Client: Which surface of the target does this binder cover?
The target, a bacterial DUF433 domain-containing protein: MTLIIVAESAPLQANEDGVILVGKTRVTLDTVVAVFHQGATAEEITYRYPSLNLADVYATIAFYLKHQSEVDAYLQKRRQQSQEIRKMNQGRFDPQGLRDRLLSRRTEQEVC
The starting minibinder: SNEVIDRVVKTVKDEYDLAEEEAEEMKKGILEVLKLADSKAEAIRYYVFVELAGPELAQSPKSNEKLIKIVEKVINQ

Consultant: It spans the target's loop around Arg26, a helix carrying Ser82, Ile85, Arg86 and Asn89, and a hydrophobic stretch at Phe93, Leu98 and Leu102. The structures and binding effects are all computed estimates, untested by experiment.

Client: Before I order D17E with A58Q, are they predicted to hurt binding?

Consultant: No, they are predicted to help. The binder's Glu17 keeps the hydrogen bond that Asp17 makes to the backbone of target Arg26, and adds a salt bridge to that arginine and a hydrogen bond to Ser51, probably through its longer reach. Binder Ala58 only grazes target Ile85, whereas Gln58 hydrogen-bonds to Asn15 and rests against Val19 and Leu21. Either change could be responsible, and this mutant becomes the running best.

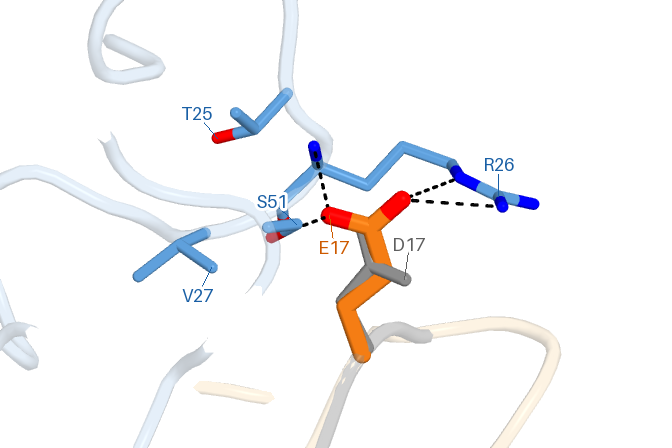
D17E beside target Thr25, Arg26, Val27 and Ser51, with the old side chain gray, the new one orange and target residues blue. In every panel, a dashed line is a polar contact in that particular model; the discussion ignores those that don't recur across predictions.

Client: Do Y16E and V33L make the modeled binder stickier?

Consultant: No, less sticky in the prediction, so neither is kept. The binder's Glu16 forms a salt bridge with target Arg26, which Tyr16 only brushes, and Leu33 meets target Leu98 and Leu102 more fully than valine does. However, binder Glu17 loses its own bridge to Arg26, and binder Glu42 and Lys66 end up near like charges, which may outweigh the gains.

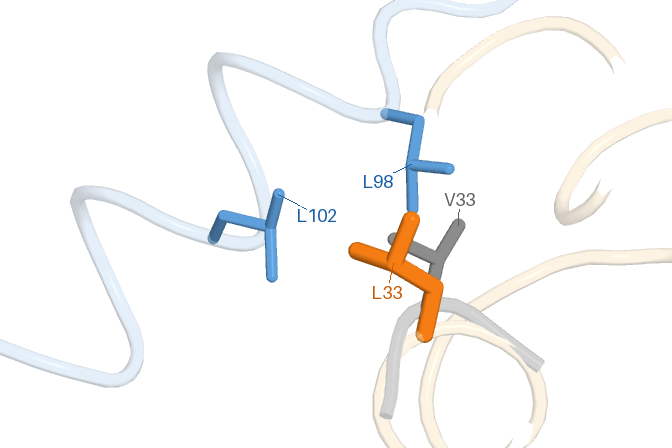
V33L with target Leu98 and Leu102.

Client: Label L36E plus Q58P as a predicted gain, loss or neutral.

Consultant: Neutral, so the running best stands. The binder's Glu36 still lies against target Leu102, as leucine does, and adds a salt bridge to Arg105. Binder Pro58 gives up the glutamine's contacts with target Asn15, Val19 and Leu21. A gain and a loss may be canceling.

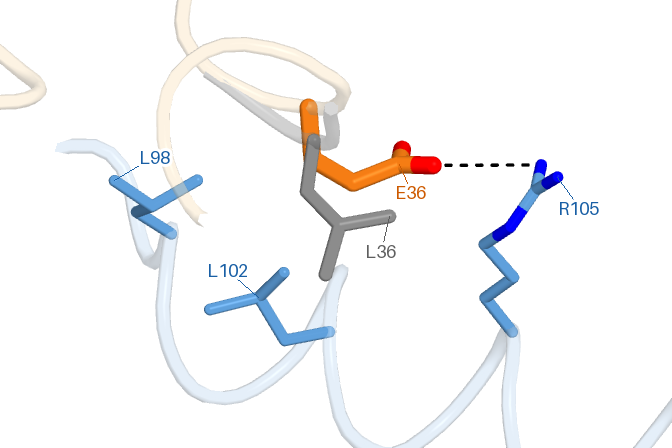
L36E with target Leu98, Leu102 and Arg105.

Client: Up, down or flat: where does predicted binding go with E24N, L36Y, E56W and Q59D?

Consultant: Up, and all four carry forward. The binder's Asp59 trades a backbone hydrogen bond with target Arg78 for a hydrogen bond to Ser82 and a salt bridge to Arg86, a natural match for a short acid. Binder Trp56 makes a backbone hydrogen bond with target Thr31, which the glutamate hardly touches. Binder Tyr36 extends the packing from target Leu102 to Arg105, while position 24 has no lasting contact either way. Binder Val48 and Phe49 also gain backbone bonds with target Arg86. No single change can take the credit.

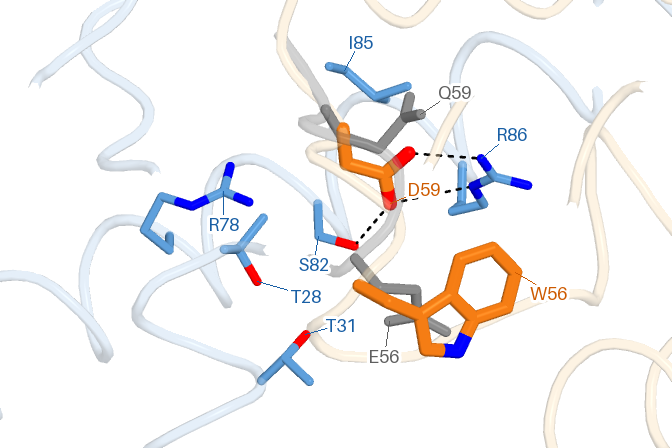
Q59D and E56W with target Thr28, Thr31, Arg78, Ser82, Ile85 and Arg86.

Client: Relative to the running best, would V48I and P55S be expected to raise or lower binding?

Consultant: Lower it sharply, most likely, so both are dropped. The binder's Pro55 nestles against target Asp30, Thr31 and Ala34 and makes a backbone hydrogen bond with Thr28; serine merely skims Ser82. Binder Ile48 loses the backbone bond to target Arg86, as do Phe49 and Leu52. Proline's rigid ring may hold this loop in shape, though V48I could contribute too.

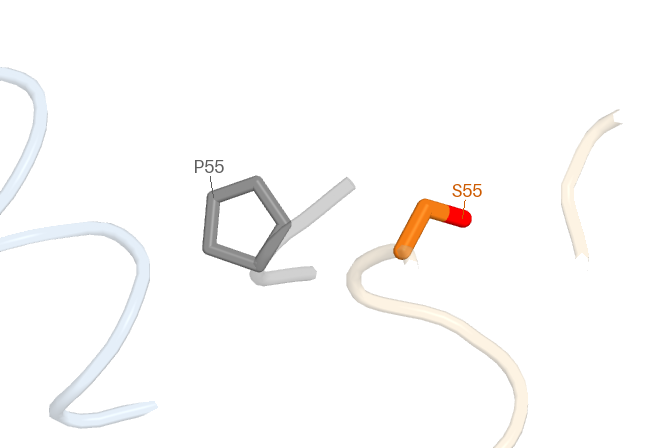
P55S, with the previous binder superimposed on the new pose.

Client: Would the E15K mutant outcompete the running best?

Consultant: Plausibly not; they look evenly matched in the predictions, and Glu15 stays. That binder residue makes a backbone hydrogen bond with target Arg26. Lysine loses it and puts a positive charge near the arginine. That looks unfavorable, and the contacts don't explain why it is tolerated.

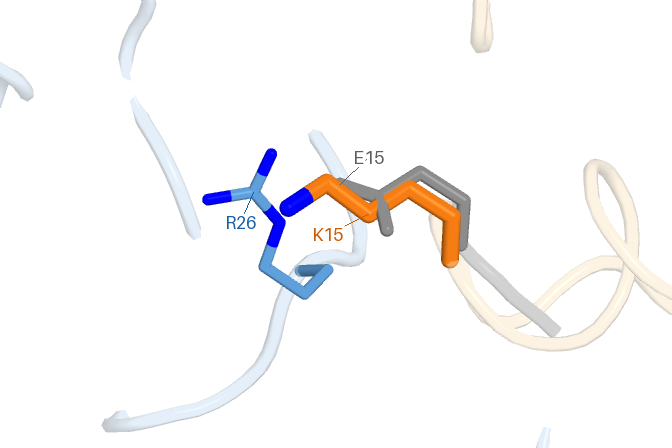
E15K with target Arg26.

Client: Before S60T goes on the order sheet, is it expected to hurt binding?

Consultant: No, it is predicted to help, and it joins the running best. Serine and threonine at binder position 60 both touch and hydrogen-bond to the target's Asp17. The differences lie nearby: binder Asp59 and Pro61 now press against target Ile85, and binder Leu57 gains a backbone bond with Arg78, though a few other contacts fade. Threonine's branched side chain may steady the loop.

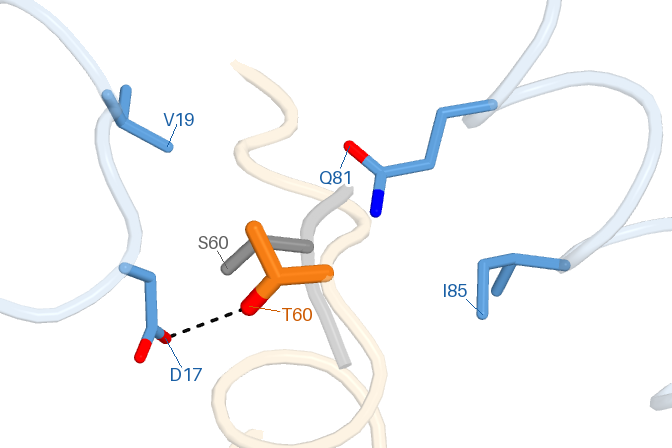
S60T with target Asp17, Val19, Gln81 and Ile85.

Client: Is the binder predicted to be stickier with Y16L and P55V?

Consultant: No, less sticky by prediction, and neither is adopted. Binder position 16 only grazes target Arg26 with either side chain. Binder Val55 loses proline's whole seat on target Thr28, Asp30, Thr31 and Ala34, and neighboring Trp56 lets go of Thr31. Being small and hydrophobic is apparently not enough to stand in for proline.

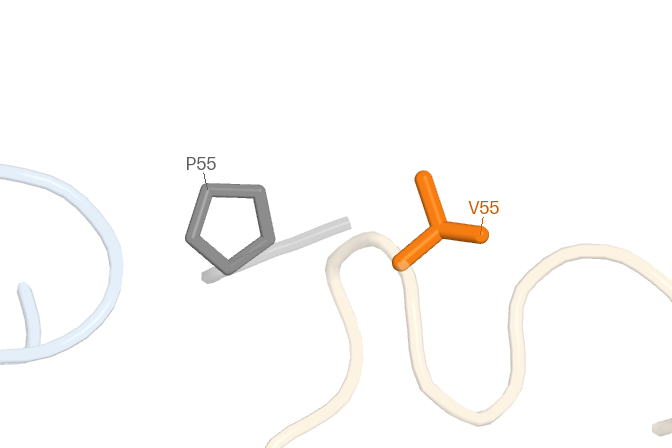
P55V, with the previous binder overlaid on the new pose.

Client: Gain, loss or neutral for predicted binding: E17Y, E42D, P55L and P61I?

Consultant: A large predicted loss, leaving the running best unchanged. The binder's Tyr17 still leans on target Arg26 but forfeits the salt bridge and the hydrogen bonds to Arg26 and Ser51. Binder Asp42, perhaps too short, loses the bridge to target Arg101. Binder Leu55 finds no stable contact, and Ile61 only brushes target Ile85, where proline sits snugly. With all four contacts eroded, blame can't be divided.

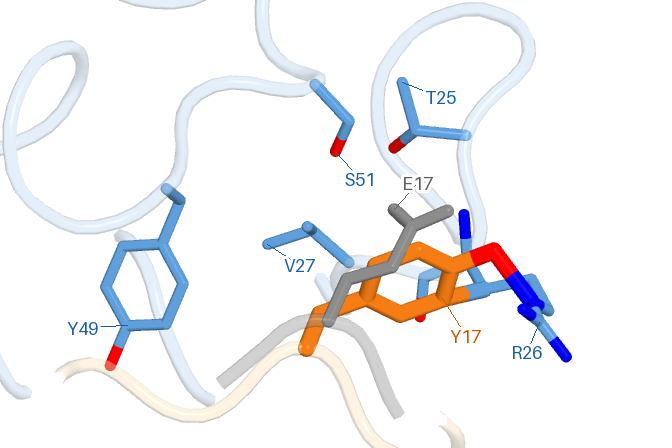
E17Y with target Thr25, Arg26, Val27, Tyr49 and Ser51.

Client: Up, down or flat for E17D, Y36L, W56R and D59Q?

Consultant: Down, by prediction, so none is kept. The binder's Asp17 retains the hydrogen bonds to target Arg26 and Ser51 but not the salt bridge. Binder Arg56 loses the bond to target Thr31, and uncharged Gln59 loses those to Ser82 and Arg86. Binder Leu36 still covers target Leu102 and also reaches Arg105, so the other three are likelier causes.

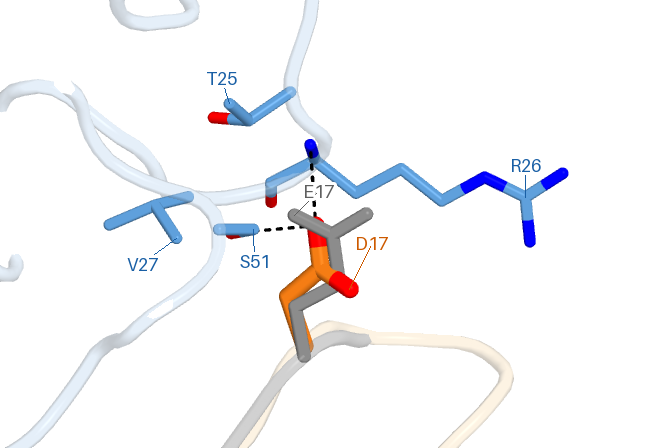
E17D with target Thr25, Arg26, Val27 and Ser51.

Client: Would L52Y with Q58L be expected to raise or lower binding?

Consultant: Lower it, most likely, and the running best stands. Binder residue 52 hardly touches target Arg86 in either form. Binder Leu58 leaves the glutamine's partners, target Asn15, Val19 and Arg78, for Ser82, Ile85 and Arg86, while binder Pro55 slips off target Ala34. The leucine may draw the loop into a less favorable position.

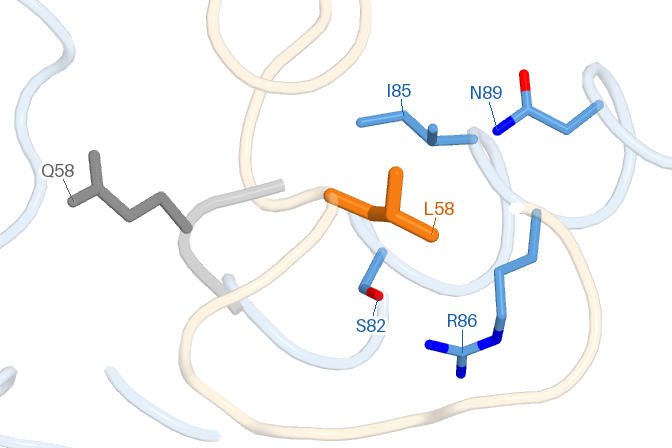
Q58L with target Ser82, Ile85, Arg86 and Asn89, and the previous binder superimposed on the new pose.

Client: Would a mutant with E22M, V33A, D59L and I68M outcompete the running best?

Consultant: No, it is predicted to lose by a wide margin and is set aside. The binder's Met22 lacks glutamate's hydrogen bond to target Tyr49, and the smaller Ala33 scarcely reaches target Leu98. Binder Leu59 still touches target Ile85 but has no polar group for Ser82 or Arg86. Binder Met68 keeps target Phe93 and adds Arg92, evidently too little to compensate.

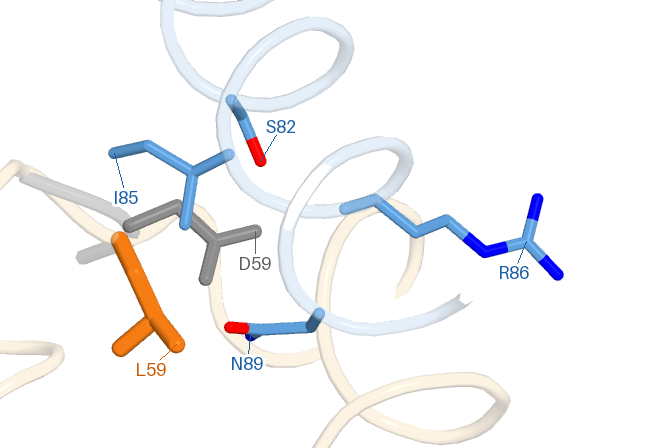
D59L with target Ser82, Ile85, Arg86 and Asn89.

Client: Before I order Y46F, L52M, Q58S and I68A together, do they hurt predicted binding?

Consultant: Yes, predicted binding suffers badly, so none carries forward. The binder's Phe46 keeps tyrosine's contacts with target Asp94, Leu98 and Arg99 and adds Leu102, while Met52 gains a backbone bond with Arg86. But binder Ser58 abandons target Asn15 and Val19 for Arg86, and Ala68 largely uncovers Phe93. Binder Asp59 also comes near target Asp30, a like charge. The two shortened side chains are plausible suspects.

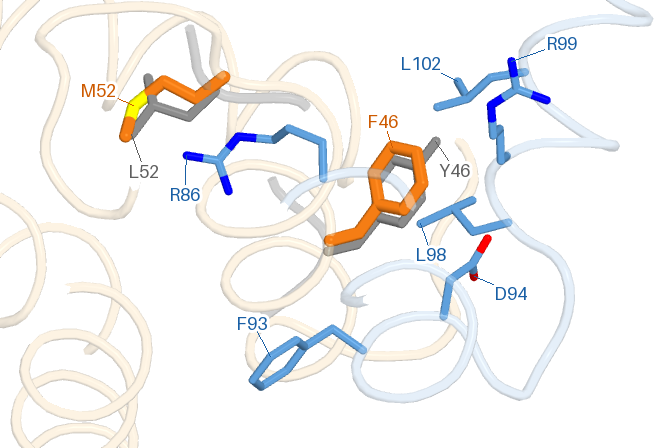
Y46F and L52M with target Arg86, Phe93, Asp94, Leu98, Arg99 and Leu102.

Client: Do A19D, F49L, W56D and D59Y make the modeled binder stickier?

Consultant: No, it is predicted to be far less sticky, and they are discarded. This mutant has no reliable modeled placement, so I can't describe new contacts. In the running best, binder Ala19 sits against target Arg48 and Tyr49, Phe49 against Asn89 and Phe93, Trp56 by Thr31, and Asp59 by Ser82 and Arg86. Disturbing all these sites at once may be too much.

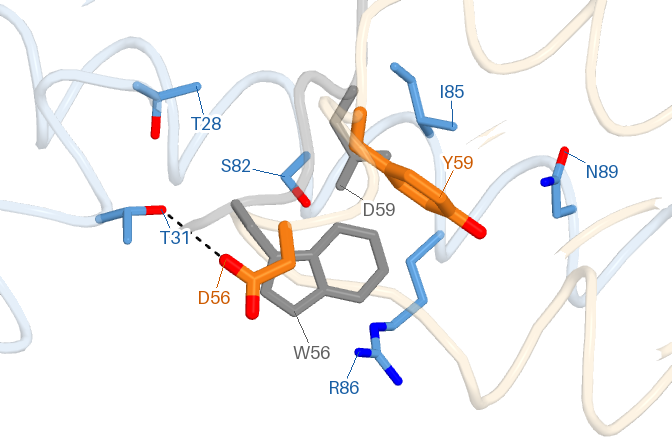
D59Y and W56D with target Thr28, Thr31, Ser82, Ile85, Arg86 and Asn89.

Client: Label E42L with L57K as a predicted gain, loss or neutral.

Consultant: Neutral, so the running best is retained. The binder's Leu42 gives up the salt bridge to target Arg101 but stays on Leu98 and adds Pro95 and Gln96. Binder Lys57 keeps the backbone bond with target Arg78 and loses contact with Arg86, as do the bonds from binder Val48, Phe49 and Asp59. New contacts from binder Tyr36 and Asp38 to target Gln96 may offset that.

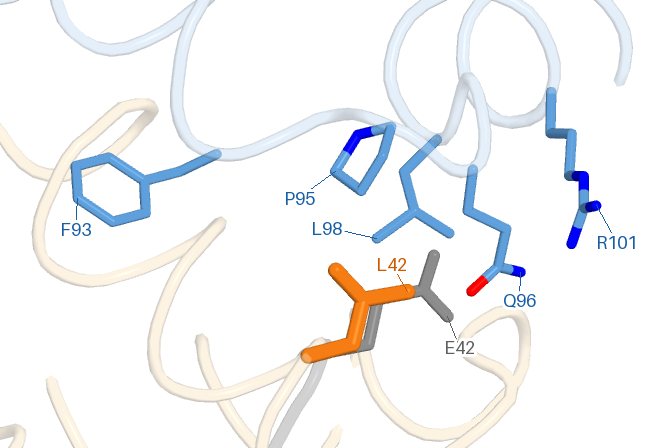
E42L with target Phe93, Pro95, Gln96, Leu98 and Arg101.

Client: Up, down or flat for D59Y alone?

Consultant: Far down, in the prediction, and Asp59 stays. The binder's Tyr59 touches target Ser82 but loses the hydrogen bond to it, the packing on Ile85 and the salt bridge to Arg86. Binder Val48, Phe49 and Leu57 also disengage from that arginine. Here one change accounts for the result. Since the E42L/L57K mutant tolerates losing that bridge, the ring's bulk probably matters as well as the missing charge.

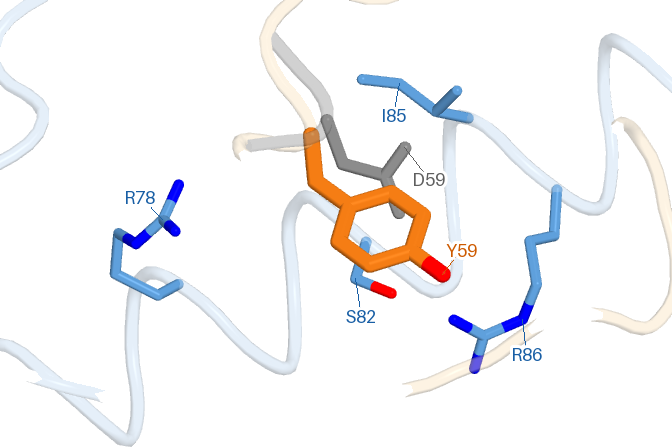
D59Y with target Arg78, Ser82, Ile85 and Arg86.

Client: Which design is best overall?

Consultant: The one carrying D17E, E24N, L36Y, E56W, A58Q, Q59D and S60T. It is predicted to bind far better than the starting design, with a confidently modeled interface.
Its sequence: SNEVIDRVVKTVKDEYELAEEEANEMKKGILEVLKYADSKAEAIRYYVFVELAGPWLQDTPKSNEKLIKIVEKVINQ

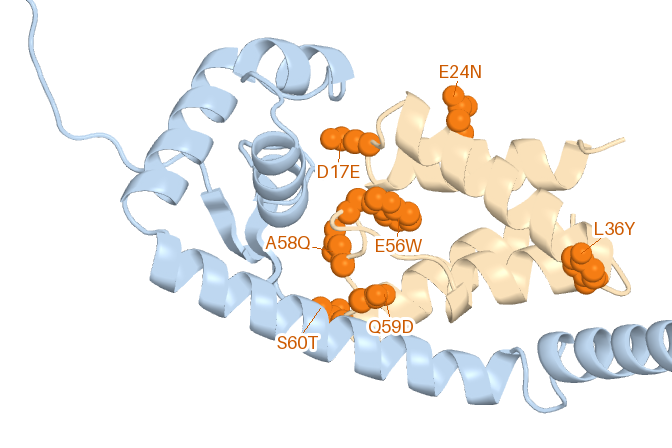
The final complex, with the target pale blue, the binder pale orange and side chains that differ from the start as orange spheres.

Client: So what does this target want from a binder?

Consultant: The predictions favor acids facing its arginines: binder Glu17, long enough to bridge to target Arg26, and compact Asp59 at target Ser82 and Arg86. In the surrounding binder loop they favor Pro55 against target Thr31 and Ala34, Gln58 toward Asn15 and Val19, and Thr60 at the target's Asp17. They also favor keeping the target's Phe93, Leu98 and Leu102 covered by hydrophobic side chains, here binder Val33, Tyr36, Tyr46, Phe49 and Ile68.

Binder position 15 tolerates a charge reversal, and 36 and 42 look adaptable. Avoid tyrosine at 59, and be wary of replacing Pro55, removing the acid at 17 or 59, or shrinking residues 33 and 68, although those warnings rest on mutants with several changes. Finally, a new salt bridge may bring no predicted benefit if it displaces an existing one.